Fitting a nanobody to a clostridial XRE-family regulator

How can one binder satisfy greasy side chains, charged groups and exposed backbone, all within a small patch? This site on an XRE-family transcriptional regulator from Clostridia presents all three. Nonpolar surfaces need covering, while polar groups that give up water need new partners.

The target sequence is: MKNKLKEIRKSLNMTGVELAKKVGVSHSLIYMIEGGYRNPSMKLAKKIAKTLGKSLDEIFFDDICHETLLKSNETA

The starting nanobody is: QVQLVESGGGLVQAGGSLRLSCTASGRTSSIEVTAWFRQAPGKERDRVSAIYFDDNSTWYHDSVKGRFTISRDNAKNTVYLQMNSLKPEDTAVYYCAAWALDPANPYFMDEYWGQGTQVTVSS

A model of the two together, with the target as the first chain:
């Protein structure tokens, strides 16, 4: 399933290794979830969401993001 | 494994109602989430609603909030989508999907899909 875990993690300036440490799982497990190779259990998904300070739906369900932010001129 | 069968689709006039059913068989006790998706011709598949089995919380796409209601009947292994105040833009193939806990690896769920049921809303 497509998800926004990597995008949201990076927006918080957190590495995959840091997220894995905070959640208590391997970095490879985080990598598999970010790539869509595996779907996290509800228990794991909720722990990830809590760690990032985001709702489960923000991270693992994509259709809200299209219109939730006002766009402004941005530089990288 | 898990098998899902949708039913209840059809042709209805705008303002009308339909109730979709998603009946699961197989390893149904391992299901943790059931969701409805829809795909209109030429569009991507979008998530419509979901029900989370651990706390019975629900999620709805903004376009269907207040019109659609997801519910479950655990005794029948069935999840329903009550669709009221239907609009022509609700026309799509509706798919049921379920996520069931992998007994060999409790960090993960496996994903299962039904074949889809057509809903057509005429103006």
């Amino acid at each position: 399933m497509k998800n926004k875990l990597k995008e949201i993690r990076k927006s918080l300036n957190m590495t995959g290794v840091e997220l894995a440490k905070k959640v208590g799982v391997s970095h490879s497990l985080i990598y598999m979830i970010e790539g869509g190779y595996r779907n996290p259990s509800m228990k794991l998904a909720k722990k990830i969401a809590k760690t990032l300070g985001k709702s489960l739906d923000e991270i693992f369900f994509d259709d809200i993001c299209h219109e939730t932010l006002l766009k402004s001129n941005e530089t990288a | 494994q898990v098998q899902l069968v949708e039913s209840g689709g059809g042709l209805v006039q705008a303002g009308g109602s339909l109730r979709l059913s998603c009946t699961a068989s197989g390893r149904t006790s391992s299901i943790e989430v059931t969701a409805w998706f829809r795909q209109a011709p030429g569009k991507e598949r979008d998530r419509v609603s979901a029900i989370y089995f651990d706390d019975n919380s629900t999620w709805y796409h903004d376009s269907v909030k207040g019109r659609f209601t997801i519910s479950r009947d655990n005794a029948k292994n069935t999840v329903y989508l009550q669709m009221n105040s239907l609009k022509p833009e609700d026309t799509a193939v509706y798919y049921c999907a379920a996520w069931a806990l992998d007994p060999a690896n409790p960090y993960f769920m496996d994903e299962y899909w039904g074949q889809g049921t057509q809903v057509t809303v005429s103006s």

Numbering runs sequentially along each chain, without an antibody scheme. Every structure and outcome here is computed, and none is measured in an assay. Edits are always to the nanobody, and each mutant is compared with the baseline, the best design so far.

What does E32Q/V33S do? Both original CDR1 residues rest against target M42, and E32 also hydrogen-bonds to its backbone. Computed binding goes down, and no reliable pose emerges. Losing the charge may weaken that hydrogen bond, or serine may cover the methionine poorly.

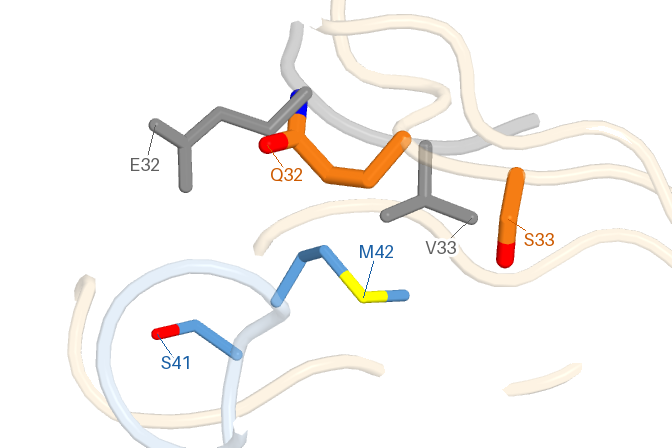
E32Q/V33S beside target S41 and M42, with old side chains gray, new ones orange and target residues blue. Throughout, dashed lines are the polar contacts of just the one model drawn; the text counts only contacts that most of the models share.

How about E32L/W59Q/Y107L? Besides E32's hold on target M42, this alters W59, which leans on target D57, and CDR3's Y107, which covers target V25, L29 and L44. The modelled interaction gets much weaker, leaving the pose uncertain. Leucine cannot hydrogen-bond through its side chain, and two rings are gone, so several causes are plausible.

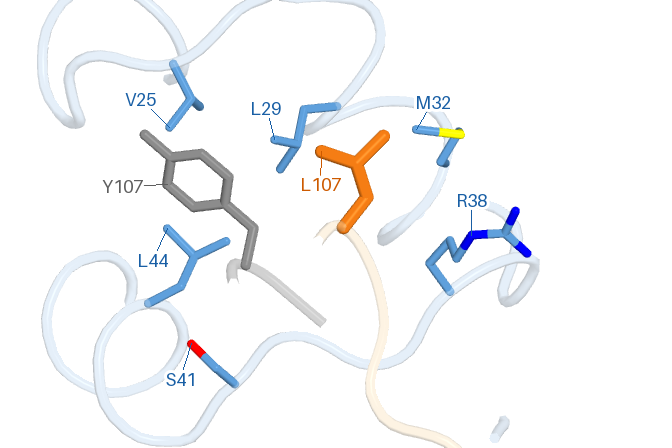
Y107L, laid onto the earlier pose, near target V25, L29 and L44.

What follows from E32D/D54A/Y107Q? Positions 32 and 107 change again, along with CDR2's D54, a salt-bridge partner of target K46. Computed binding falls sharply, with no trustworthy pose. Alanine cannot pair with lysine, and glutamine probably suits the greasy patch poorly.

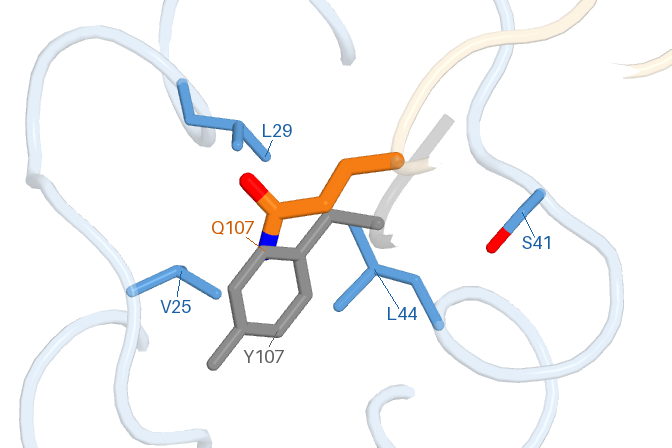
Y107Q near target V25, L29, S41 and L44.

And Y52F/F108I? In CDR2, Y52 touches target M42, L56 and F61 and hydrogen-bonds to D57; in CDR3, F108 lies against target L29, M32, I33 and R38. The modelled interaction weakens greatly, and no dependable pose results. Branched isoleucine may not replace a flat ring, though the missing hydroxyl could also matter.

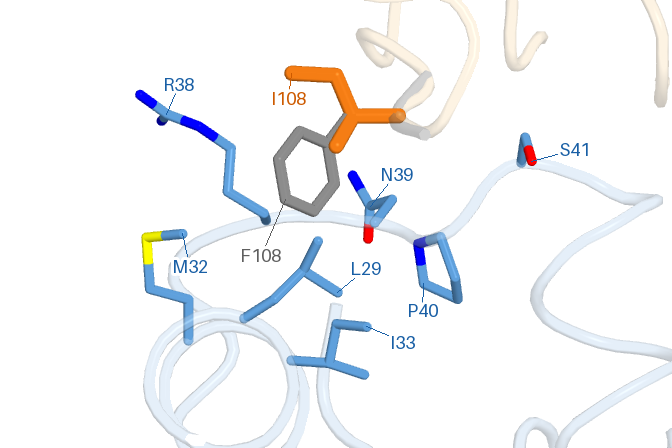
F108I, laid onto the earlier pose, near target L29, M32, I33 and R38.

What about W59R/M109N? W59 rests on target D57, while M109 covers target P40 and S41 and pairs backbones with N39. Computed binding goes up substantially, and this mutant becomes the baseline. In a shifted pose, R59 forms a salt bridge with target D57, which framework R47 releases, and reaches target H66. N109 keeps the backbone pairing and adds hydrogen bonds to target N39 and the P40 backbone. Both edits plausibly match polar surroundings better, but their shares cannot be separated.

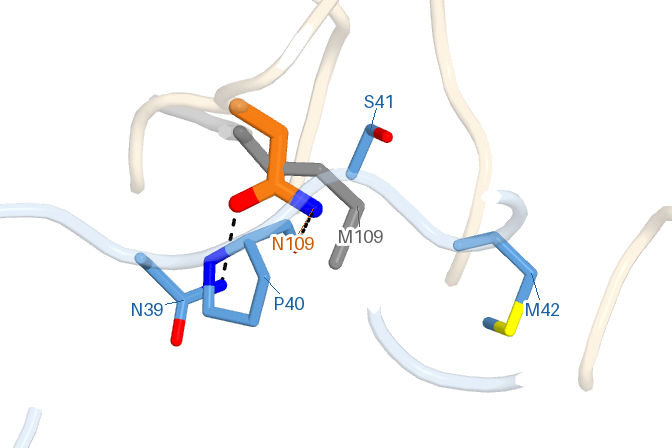
M109N near target N39, P40, S41 and M42, with the old binder laid onto the new pose.

How does S57N/Y107V/F108M fare? Nanobody S57 has no steady contact, whereas the two rings cover target V25, L29, I33, R38 and L44. The modelled interaction gets far weaker. N57 only grazes target T68, and M108 retains the ring's contacts, but V107 holds just target S41, through backbone. Uncovering the greasy patch is a likely cost.

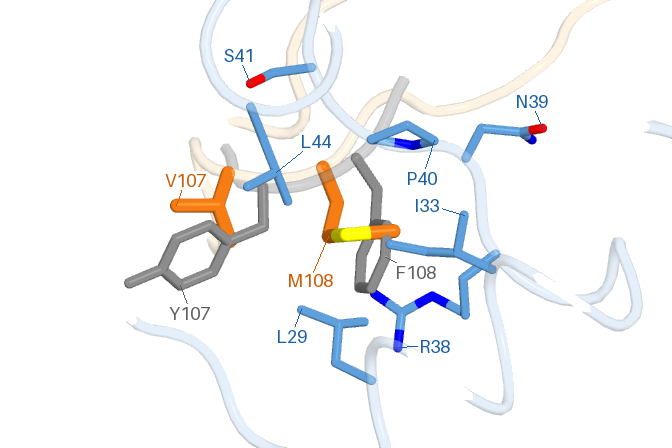
F108M/Y107V near target L29, I33, R38, S41 and L44.

What happens with R59W/Y107D/N109M? This reverses the edits facing target D57 and N39 and replaces the ring over target V25, L29 and L44. Computed binding drops steeply. The pose moves, W59 finds no steady partner, and M109 lacks asparagine's extra hydrogen bonds. D107 touches only L29 of that trio, and a charge probably sits badly there.

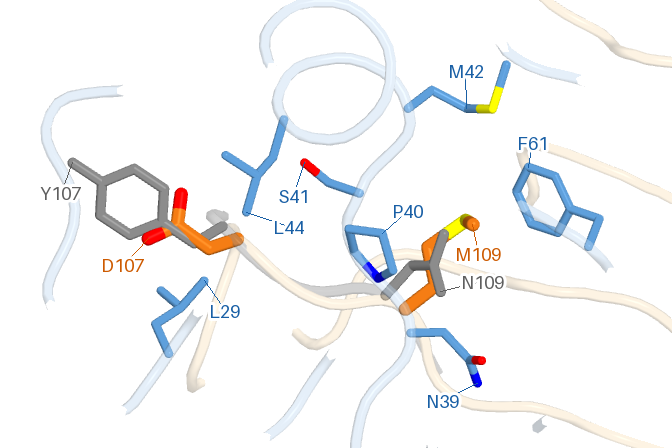
Y107D/N109M near target L29, N39, P40, S41 and F61.

Consider Y52W/R59T: what changes when both the ring on target M42, L56 and F61 and the arginine on target D57 are replaced? The modelled interaction becomes much weaker. In an altered pose, W52 touches only target M42, and T59 holds nothing steadily. Tryptophan may be too bulky, while threonine is short and uncharged.

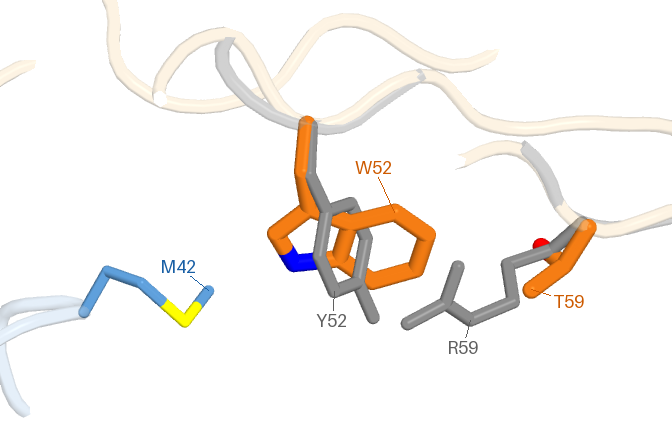
Y52W/R59T near target M42, with the old binder laid onto the new pose.

What does T58I/R59V bring? T58 brushes target E67, T68, L69 and K71, and R59 pairs with target D57. Computed binding goes down. I58 has no lasting contact, and V59 scarcely reaches target D57. R47 regains its salt bridge there, apparently without making up the loss.

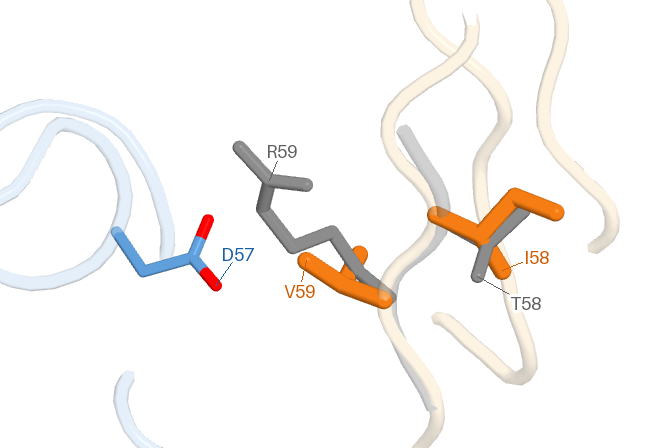
R59V/T58I near target D57, with the old binder laid onto the new pose.

Next, what of E32D/Y52A/R59F? The original residues meet target S41 and M42, the M42/L56/F61 cluster, and D57 and H66, respectively. A large fall in computed binding follows. The pose shifts; D32 keeps its hydrogen bond, but A52 reaches only target M42 and F59 has no steady partner. The lost ring packing and charge pair are the likelier causes.

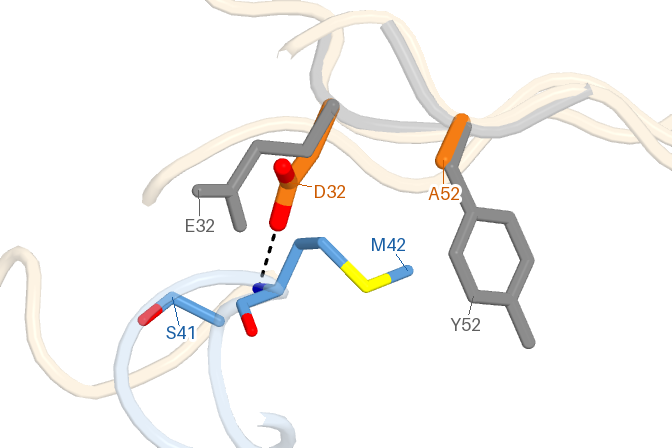
E32D/Y52A near target S41 and M42, with the old binder laid onto the new pose.

How does E32D/R59G/Y107W compare? It alters the contacts with target M42, with D57, and with V25, L29 and L44. The modelled interaction is far weaker. D32 still holds target M42 and W107 keeps tyrosine's contacts, while G59 merely skims target I64 through E67. That points toward the missing arginine, without clearing the other edits.

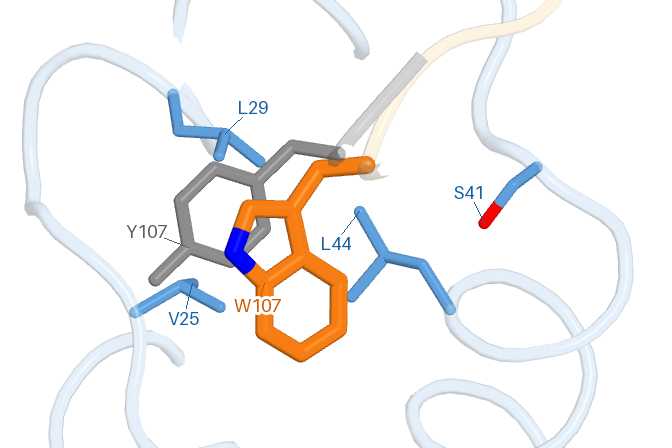
Y107W near target V25, L29, S41 and L44.

And E32L/P106H/N109S? These residues hydrogen-bond to target M42, to S41, and to N39 and P40, respectively. Computed binding goes down a long way. In a displaced pose, H106 keeps the backbone bond, but L32 loses its hydrogen bond and S109 loses the side-chain bond to target N39. Thinning this polar network may explain the drop.

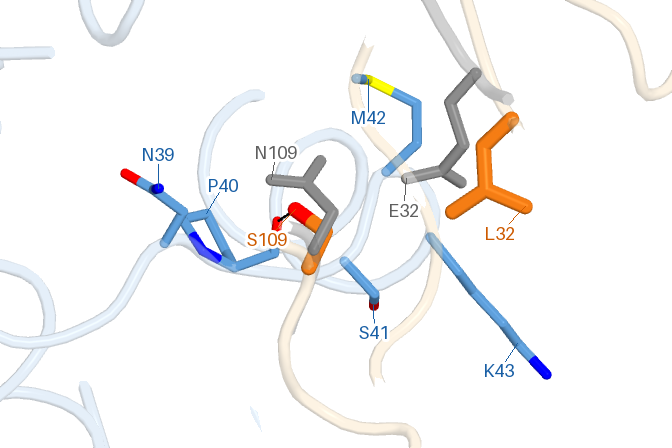
N109S/E32L near target N39, P40, S41 and M42.

What comes of Y52F/D54E/Y107F? Y52 covers target M42, L56 and F61 and bonds to D57, D54 pairs with target K46, and Y107 covers target V25, L29 and L44. The modelled interaction gets stronger, making this the baseline. Both rings keep their packing, E54 keeps the salt bridge, and R47 gains target D63 and the F60 backbone. Hydrogen bonds from position 52 to target D57 and from N109's side chain to target N39 disappear, so both seem dispensable. Phenylalanine may suit these nonpolar patches, which casts suspicion on F108I in the earlier Y52F mutant.

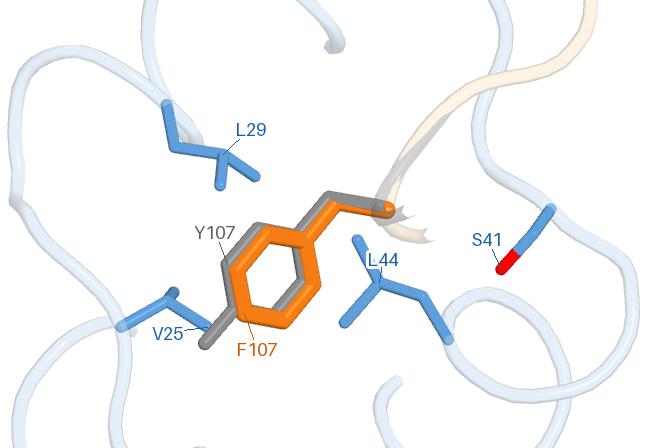
Y107F near target V25, L29, S41 and L44.

What about T58I/N109Y? T58 now pairs backbones with target E67, as N109 does with target N39. Computed binding decreases greatly. The pose changes, and I58 loses its pairing. Y109 reaches target M42 and its backbone, while E32 loses its hold there, suggesting that the large ring crowds it out.

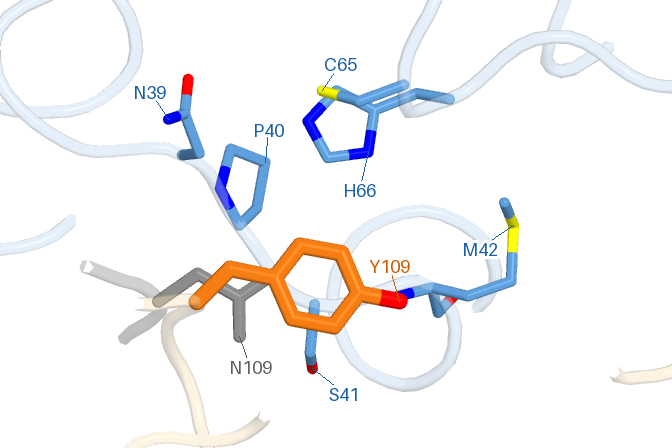
N109Y near target N39, P40, S41 and M42.

How does T34V/T58A/P106K turn out? T34 has no steady target contact, while T58 and P106 use their backbones to bond to target E67 and S41. Computed binding goes up, and the edits join the baseline. Both bonds persist, V34 stays out of contact, and A58 now also nestles against target E67. A small side chain may allow closer approach, but the contacts explain little else.

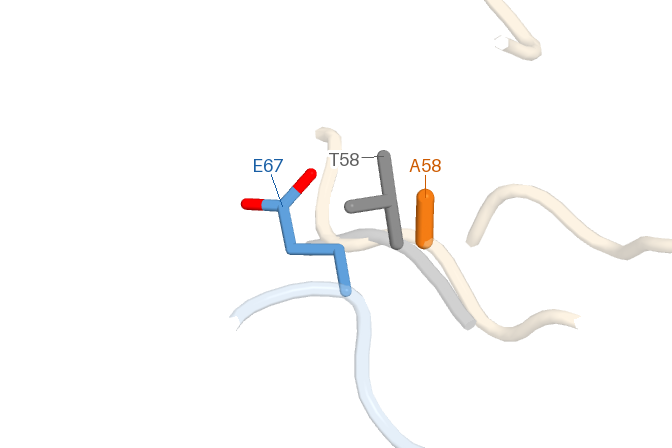
T58A beside target E67.

What does F52Y/R59K/L101M do? F52 covers target M42, L56 and F61; R59 pairs with target D57 and lies along I64, C65 and H66; L101 grazes target S41. The modelled interaction gets much weaker. K59 keeps the salt bridge but, of the other three, only I64. Y52 retains just target M42, M101 has no steady contact, and A58's backbone pairing breaks. Tyrosine packed fully in earlier designs, so lysine's narrower tip may be the larger problem.

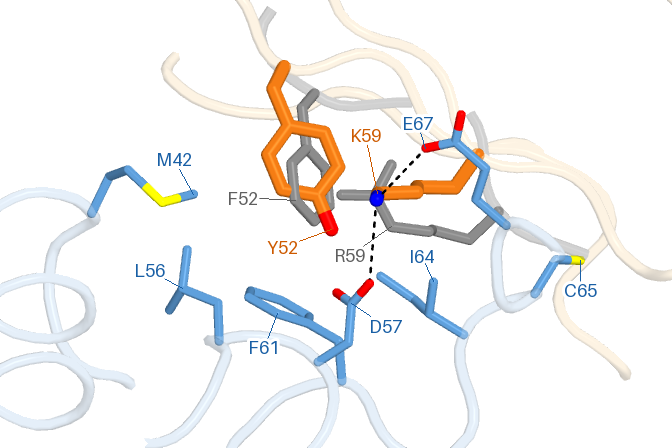
R59K/F52Y near target M42, L56, D57, F61, I64 and C65.

The best design overall carries T34V/Y52F/D54E/T58A/W59R/P106K/Y107F/M109N. Its computed binding is far stronger than the start's, and its interface is confidently predicted.

Its sequence is: QVQLVESGGGLVQAGGSLRLSCTASGRTSSIEVVAWFRQAPGKERDRVSAIFFEDNSARYHDSVKGRFTISRDNAKNTVYLQMNSLKPEDTAVYYCAAWALDPANKFFNDEYWGQGTQVTVSS

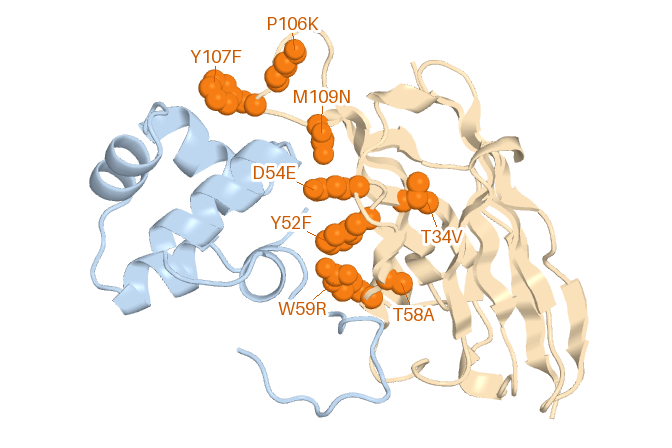
The final complex, with the target pale blue, the binder pale orange and side chains that differ from the start as orange spheres.

What, then, does this target want? Edits always came in groups, so each preference is an inference. The predictions favor phenylalanines at nanobody 52, against target M42, L56 and F61, and at 107 and 108, over target V25, L29, L44 and I33. They favor arginine at 59 for target D57 and the I64 to H66 stretch, arginine at 47 for target D63, an acid at 54 for target K46, and glutamate at 32 for the target M42 backbone. Compact residues, alanine at 58 and asparagine at 109, suit the backbone pairings with target E67 and N39. They disfavor losing the rings, tryptophan at 52, isoleucine at 58, a bulky ring at 109, and trading away R59, even for lysine.